A glutamine at the end of a helix marked the site studied on this DUF2829 domain-containing protein from Bacillota. Around it lay charged and hydrophobic side chains, the N-terminus and a loop bearing lysine and glutamate. The binder was an antibody Fv, numbered sequentially along each chain.

Target: MGMNFAEALKVMKQGGKVKLPSWGGYWYWDKEKETVMIQCRPQGSEKGELLDIRETKMVEYTLLNVASNEWMLAE

Starting design: VH: DVQLQESGPSLVKPSQTLSLTCSVTGDSIRRGYWSWIRKFPGNRLEYMGYVGYRGRTLYNPSLKSRISITRDTSKNQYYLDLNSVTTEDTATYYCANEQKEYWGQGTLVTVSA VL: DIVLTQSPATLSVTPGNSVSLSCRASQSIEPFLHWYQQKSHESPRLLIKYAFTRASGIPSRFRGRGRGTRFRLSINSVETEDFGMYFCQQLFDDVYTFGGGTKLEIK

A model of the two together, with the target as the first chain:
């Protein structure tokens, strides 16, 4: 069962991690920065890159993800 | 793994302040929101409130005039103070992390003359 | 305040059979509902997060369903270790109300 982004954001603000079904990574809310952080998929034994959603250059891709109704809990 | 442990007196007299400590290991209380929940005789659960990032708190409105939840990040502990207790505050008190996946073992506090 | 009504209050079942526990909210709470198990002399154990998602380590025989005002917890093929109290909790508003619980007991 999927969530829309408004629901996913509320989950993130409650300390949860959310993802779209095909992702190896996840989004979460950083309480200090007050923004969504993107934990990218791990590469081998290394942690994936940590990105700030406000600094992404892939705006269209980000907006398409936000528009999804398939959000689910990560982990 | 995260572990939480409640400590404090098991017996408190009416009109006194109930004071409990939650000691946390395996995670820092600096981040996230850390909760107190109680279970009354008869198996009713009540969410009491939390303390979290920058010392921000949220309290159940039914307790707001009597409750204080504070923290000491240097000791990795957070605290419950419940003022002006009555016998109706007799309950098992639990601390729990923000996602409620880790709970303390619970401590029974009896309010009795 | 959001009221969660759990039914039945007590549910008797023979191990191996399946059961469904109900939690009804007084207003829509979307998927913002957790389920907990509490056995005698133990702390609550988180079973289901956000109506559907099993918490870490929870067997697949536990399944959450529902959205809005009506929620169910299913336990397929109840095992003897499953007897105890079950509580729902809403996370839609900041009061985080619990339901009154359902006692699952051996028939």
């Amino acid at each position: 069962m999927g969530m829309n982004f408004a629901e996913a954001l509320k989950v993130m603000k409650q300390g949860g991690k959310v993802k779209l079904p095909s992702w190896g990574g996840y989004w979460y809310w950083d309480k200090e920065k007050e923004t969504v952080m993107i934990q990218c998929r791990p590469q081998g034994s290394e942690k994936g890159e940590l990105l700030d959603i406000r600094e992404t250059k892939m705006v269209e891709y980000t907006l398409l993800n936000v528009a999804s109704n398939e959000w689910m809990l990560a982990e | 793994d995260v572990q939480l442990q409640e400590s404090g007196p098991s017996l408190v007299k009416p009109s006194q302040t109930l004071s409990l400590t939650c000691s946390v290991t395996g995670d820092s209380i600096r981040r996230g929101y850390w909760s107190w929940i109680r279970k009354f005789p008869g198996n009713r659960l009540e969410y009491m409130g939390y303390v979290g990032y920058r010392g921000r708190t949220l309290y159940n409105p039914s307790l707001k005039s009597r409750i204080s939840i504070t923290r000491d990040t240097s000791k990795n502990q957070y605290y419950l103070d419940l003022n002006s207790v009555t016998t109706e505050d007799t309950a098992t008190y639990y601390c729990a992390n923000e996602q409620k996946e880790y709970w303390g073992q619970g401590t029974l506090v009896t309010v009795s003359a | 305040d959001i009221v969660l009504t759990q039914s039945p209050a007590t549910l008797s079942v023979t191990p191996g059979n399946s059961v469904s526990l109900s939690c009804r909210a007084s207003q829509s709470i979307e998927p913002f509902l957790h389920w907990y198990q509490q056995k005698s002399h133990e702390s609550p154990r988180l079973l289901i997060k956000y109506a559907f998602t099993r918490a870490s380590g929870i067997p697949s025989r536990f399944r959450g369903r529902g959205r809005g005002t009506r929620f169910r917890l299913s336990i397929n093929s109840v095992e003897t270790e499953d007897f105890g109290m079950y509580f729902c909790q809403q996370l839609f508003d900041d009061v985080y109300t619990f339901g009154g619980g359902t006692k699952l007991e051996i028939k």

All structures were modelled, and every statement about binding is a prediction drawn from them, not a measurement. Each trial was built on and compared with the best design so far, and only improvements were carried forward.

At the outset, the light chain covered the target helix from E7 to Q14, along with target M1 and L73. The heavy chain met target K31 and E32 and the backbone of Q14.

## Trial 1: Light 32, 49 and 52

Our calculations indicated that light F32W, K49Q and F52L together strongly disfavored complex formation. Light F32 had rested on target E7, K10 and V11, light K49 on L73, and light F52 on M1. The variant could not be placed reliably. Tryptophan may have crowded the helix, but the three effects were inseparable.

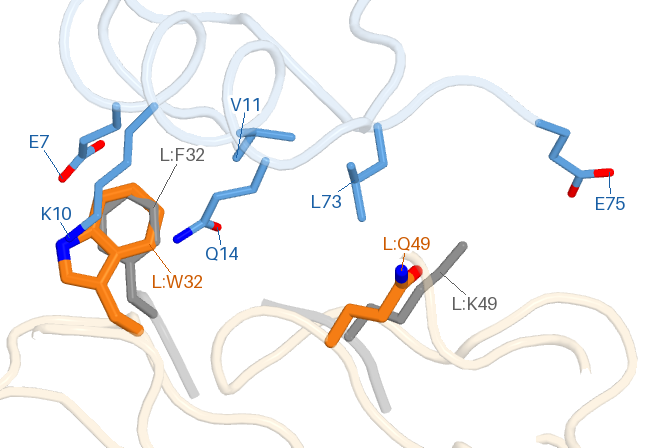
Light F32W and K49Q near target E7, K10, V11 and L73, with old side chains in gray, new ones in orange and target residues in blue. Dashes in these pictures mark polar contacts in a single prediction; only those that persist from model to model count as bonds in the text.

## Trial 2: Heavy 31

After heavy R31F, the binder was expected to bind about as before. The arginine had made no lasting contact, whereas phenylalanine lay against target E32, and heavy Q99 gained a hydrogen bond to the backbone of target G15. These additions brought no clear benefit, and the mutation was set aside.

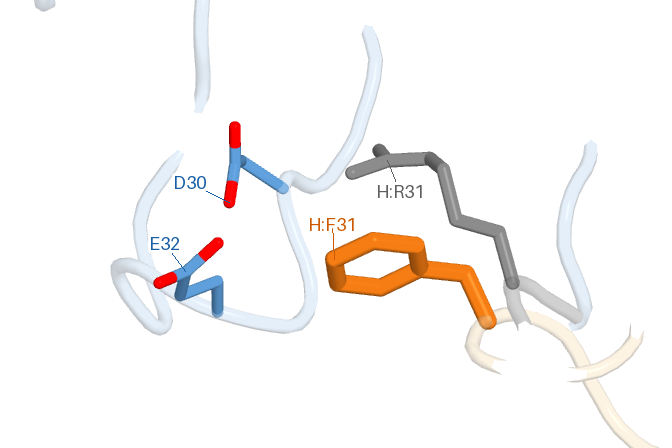
Heavy R31F beside target D30 and E32.

## Trial 3: Heavy 32

As for heavy G32D, the binder ended up with much worse predicted binding. The glycine had not engaged the target consistently, and the aspartate variant had no dependable pose. The contacts did not explain this result.

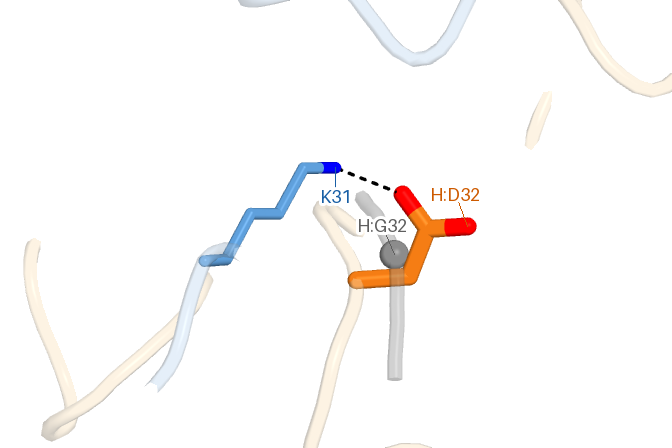
Heavy G32D near target K31.

## Trial 4: Heavy 98, light 50 and 53

With heavy E98T and light Y50W and T53F engineered in, the binder was predicted to be a far looser partner. Heavy E98 had formed a salt bridge with target K31. Light Y50 had covered target V11 and L73 while hydrogen bonding to Q14, and light T53 had also touched L73. No convincing complex emerged, perhaps because a charge and the tyrosine hydroxyl were lost while larger rings competed for space.

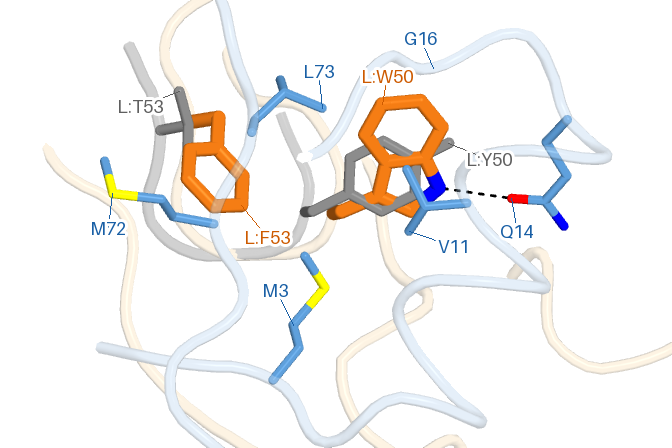
Light Y50W and T53F near target V11, Q14 and L73.

## Trial 5: Heavy 33 and 53, light 50

Heavy Y33E and Y53R with light Y50S greatly impaired modelled binding. Both heavy tyrosines had lain against target K31, with heavy Y53 also reaching E32. The new charges looked complementary on paper, yet the binding orientation became uncertain. Removing those rings along with that of light Y50 plausibly cost too much packing.

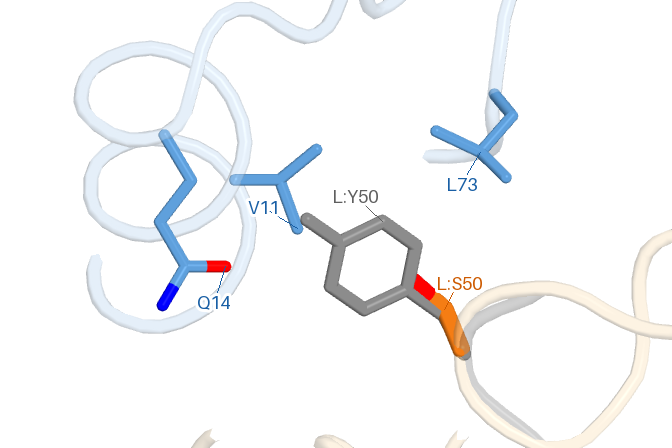
Light Y50S, overlaid on the earlier pose, near target V11, Q14 and L73.

## Trial 6: Heavy 33, light 32 and 92

Heavy Y33S with light F32K and F92S sharply weakened predicted binding, leaving no trustworthy pose. Heavy Y33 and light F32 had supplied flat surfaces against target K31 and the helix, respectively, which serine and lysine would reproduce poorly. Light F92 had bonded to target K10 through its backbone, so the role of its ring was less clear.

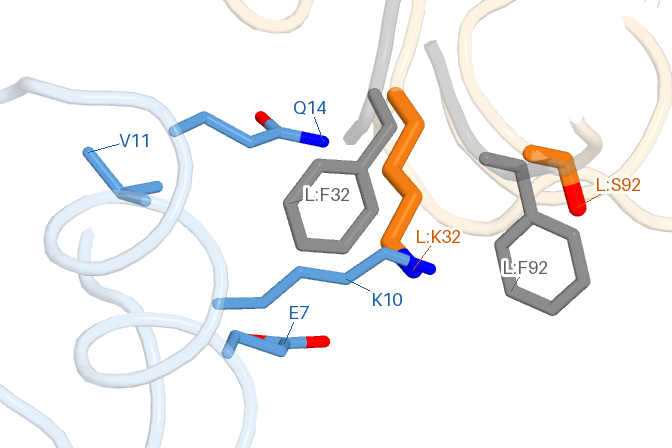
Light F32K and F92S, overlaid on the earlier pose, near target E7, K10 and V11.

## Trial 7: Heavy 32, light 52 and 91

Our calculations indicated that heavy G32D with light F52W and L91V favored complex formation, and this became the best design so far. Light W52 extended the phenylalanine's contact with target M1 to G2, and light V91 preserved the backbone hydrogen bond to target Q14. Heavy D32 only grazed target K31. Heavy R31 gained a salt bridge to target E32, while heavy E98 lost its bridge to K31.

The broader tryptophan ring may have suited the N-terminus, although no variant isolated it. Since heavy G32D had fared badly alone, its effect apparently depended on the accompanying mutations.

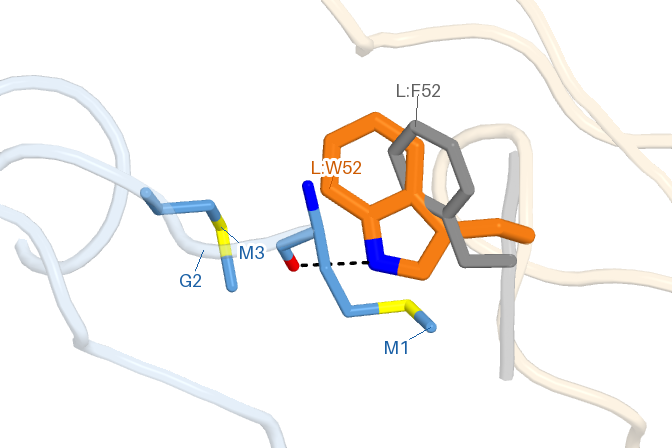
Light F52W beside target M1, G2 and M3.

## Trial 8: Heavy 31 and 32, light 92

After heavy R31K and D32E with light F92R, the binder was expected to bind far more loosely. Heavy R31 had paired with target E32 and made a backbone hydrogen bond with K31, the residue heavy D32 brushed. Both heavy mutations conserved charge, whereas light R92 introduced a positive charge where the backbone had bonded to target K10. Repulsion was possible, but no firm pose was available to support it.

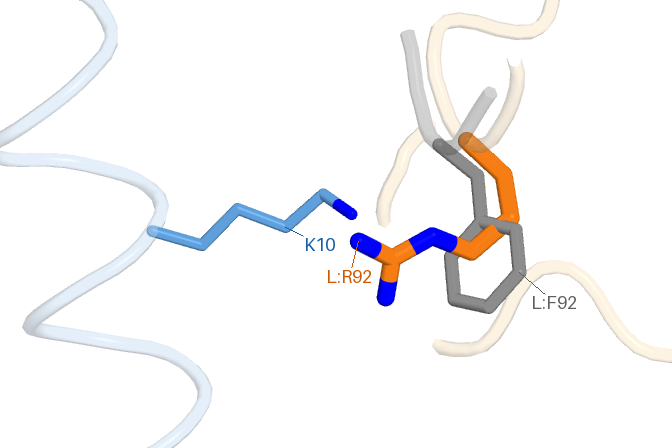
Light F92R, overlaid on the earlier pose, beside target K10.

## Trial 9: Heavy 53

As for heavy Y53K, computed binding ended up worse. Lysine kept neither of the tyrosine's contacts with target K31 and E32, and heavy Y33 also lost its hold on K31. This single mutation suggested that a ring against the aliphatic parts of these side chains served better than a flexible positive charge.

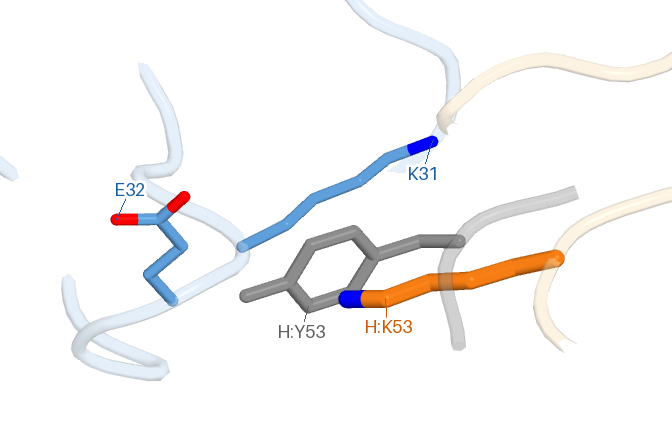
Heavy Y53K near target K31 and E32.

## Trial 10: Heavy 31 and 33, light 92

Given heavy R31H and Y33W with light F92Q, the binder was modelled as a much looser partner, without a well-defined pose. Histidine would be unlikely to preserve the salt bridge from heavy R31 to target E32, and tryptophan may have fitted target K31 less well than tyrosine. Light Q92 could in principle have kept the backbone bond to target K10.

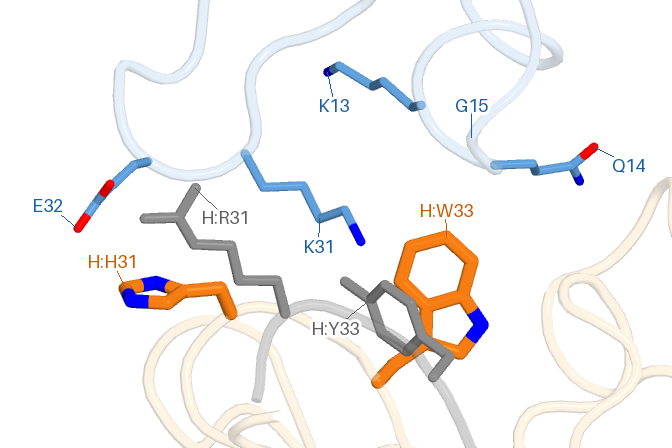
Heavy R31H and Y33W near target Q14, K31 and E32.

## Trial 11: Light 30, 32 and 52

Light E30M, F32H and W52F markedly impaired predicted binding, and the complex could not be positioned with confidence. Methionine removed a negative charge close to target E7, which might have helped. However, histidine offered the helix a smaller, more polar ring, and phenylalanine reversed the substitution that had reached target G2.

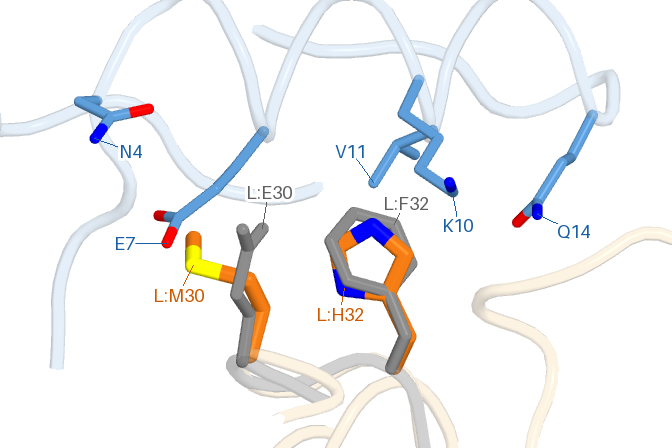
Light F32H and E30M, overlaid on the earlier pose, near target E7, K10 and V11.

## Trial 12: Light 31

Light P31I greatly improved modelled binding and was carried forward. Proline had touched only target E7, while isoleucine also reached M3, probably because its branched hydrocarbon side chain filled space beside the methionine. Elsewhere, heavy E98 regained its salt bridge to target K31 and settled against Q14, and heavy R56 paired with target E34. These distant gains suggested that the whole Fv sat differently.

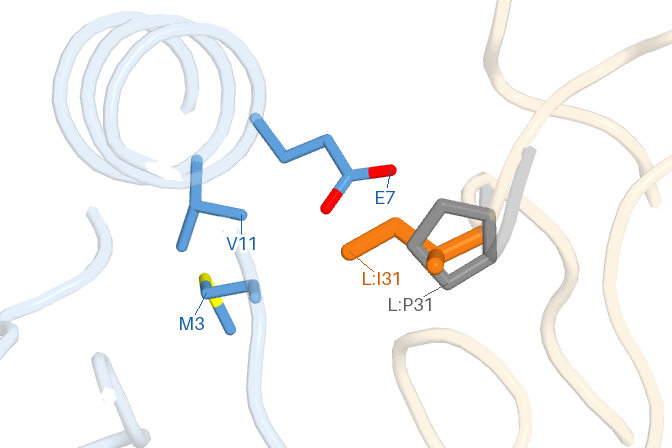
Light P31I beside target M3, E7 and V11.

## Trial 13: Heavy 31, light 31 and 49

Our calculations indicated that heavy R31S with light I31F and K49R strongly disfavored complex formation. Heavy S31 gave up salt bridges to target D30 and E32 and scarcely reached K31, while light R49 kept only a marginal contact with target L73. Light F31 added target V11 to M3 and E7, heavy R54 paired with target E34, and light R67 met target M1. However, light W52 lost target G2 and heavy Q99 lost its packing against G15. The new contacts apparently did not offset the losses.

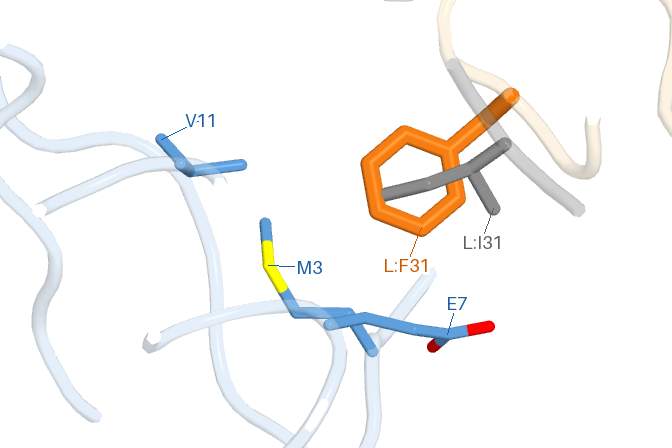
Light I31F beside target M3, E7 and V11.

## Trial 14: Heavy 56, light 30 and 32

After heavy R56K with light E30I and F32A, much looser binding was expected, and no reliable arrangement was found. Lysine retained the charge that had paired with target E34, and isoleucine removed the like charge near target E7. Alanine, which stripped away the ring covering target E7, K10 and V11, was the likeliest cause, though it was not tested alone.

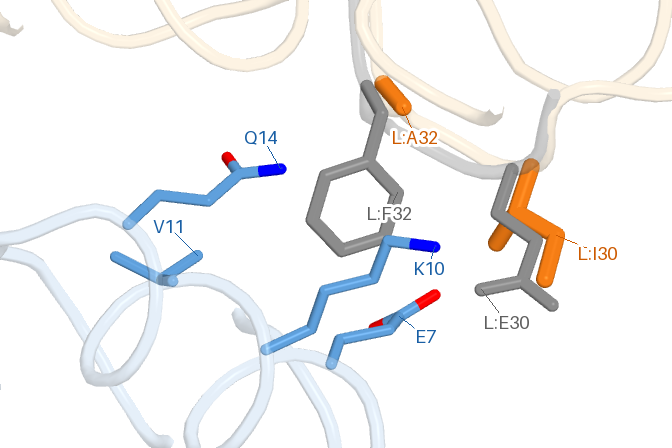
Light F32A and E30I, overlaid on the earlier pose, near target E7, K10 and V11.

## Trial 15: Heavy 32 and 53, light 32

As for heavy D32W and Y53G with light F32R, predicted binding ended up far worse, with the pose unresolved. Tryptophan added bulk at a position that had only skimmed target K31. The other mutations removed rings from both the target loop and the helix, plausibly undermining each end of the interface.

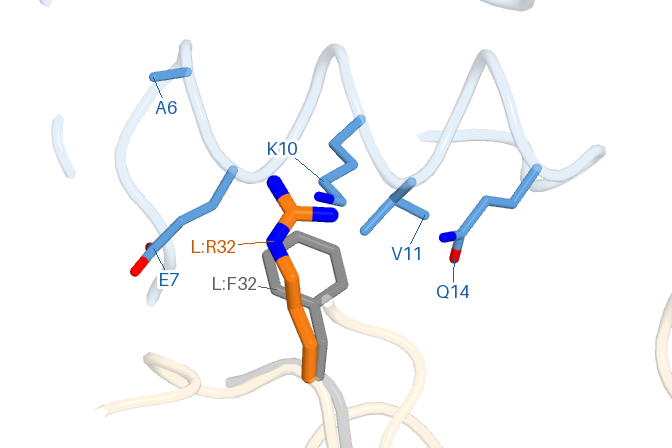
Light F32R, overlaid on the earlier pose, near target E7, K10 and V11.

## Trial 16: Heavy 31 and 54, light 92

With heavy R31F and R54K and light F92D introduced, the binder was predicted to be a tighter partner, and all three were retained. Light D92 kept the backbone hydrogen bond to target K10 and added a salt bridge to it. Heavy F31 exchanged salt bridges with target D30 and E32 for packing against E32, while heavy 54 made no persistent contact as either residue. Because heavy R31F had been neutral in an earlier background, the aspartate was the most plausible, but unproven, source of the gain.

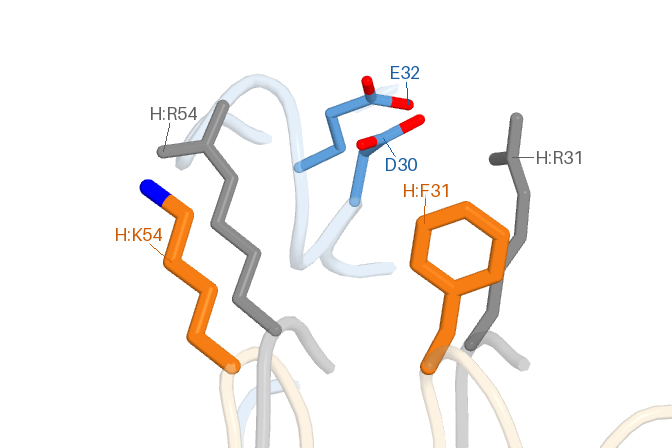
Heavy R31F and R54K near target D30 and E32.

## Trial 17: Heavy 98

Heavy E98I impaired computed binding. Glutamate had rested against target Q14 and formed a salt bridge with K31, whereas isoleucine maintained no contact. Heavy Y33 again lost target K31, suggesting that the acid helped hold this lysine against the ring.

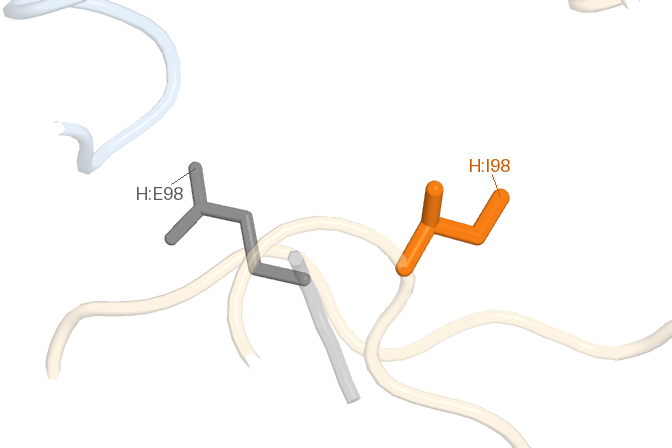
Heavy E98I, with the old binder overlaid on the new pose and no target residue near enough to draw.

## What the target wanted from a binder

The best design overall came from trial 16 and carried heavy R31F, G32D and R54K with light P31I, F52W, L91V and F92D. Its interface was modelled with confidence, and it was predicted to bind far better than the starting design.

Final design: VH: DVQLQESGPSLVKPSQTLSLTCSVTGDSIRFDYWSWIRKFPGNRLEYMGYVGYKGRTLYNPSLKSRISITRDTSKNQYYLDLNSVTTEDTATYYCANEQKEYWGQGTLVTVSA VL: DIVLTQSPATLSVTPGNSVSLSCRASQSIEIFLHWYQQKSHESPRLLIKYAWTRASGIPSRFRGRGRGTRFRLSINSVETEDFGMYFCQQVDDDVYTFGGGTKLEIK

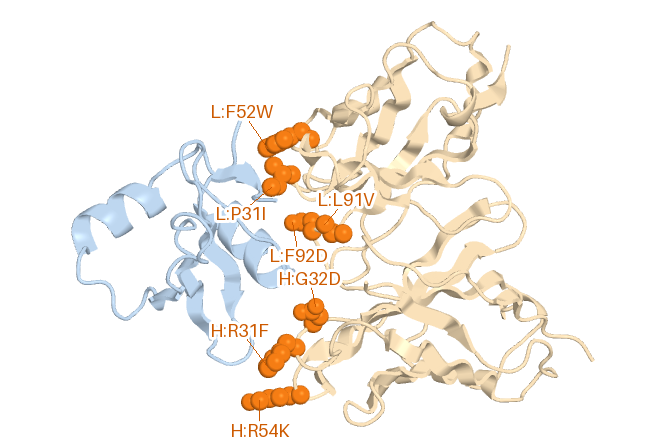
The final complex, with the target in pale blue, the binder in pale orange and side chains differing from the start as orange spheres.

At the helix and N-terminus, the predictions favored hydrophobic packing bordered by complementary charges. Isoleucine at light 31, against target M3 and E7, had the clearest support. Tryptophan at light 52 covered target M1 and G2, and aspartate at light 92 paired with target K10, although both arrived with other mutations. Light R67 balanced target E7, while light Y50, heavy Q99 and the backbone of light V91 hydrogen bonded to target Q14. Light K49, Y50 and T53 covered target L73.

At the target loop, the predictions favored an acid at heavy 98 for K31, with tyrosines at heavy 33 and 53 packed alongside. Heavy 31 accommodated either arginine or phenylalanine against target E32.

They argued against lysine at heavy 53 and isoleucine at heavy 98, each of which lowered predicted binding alone. Every variant replacing light F32, light Y50 or heavy Y33 also fared badly, always in combination with other mutations, so the cautious course was to keep those rings and extend the contacts around them.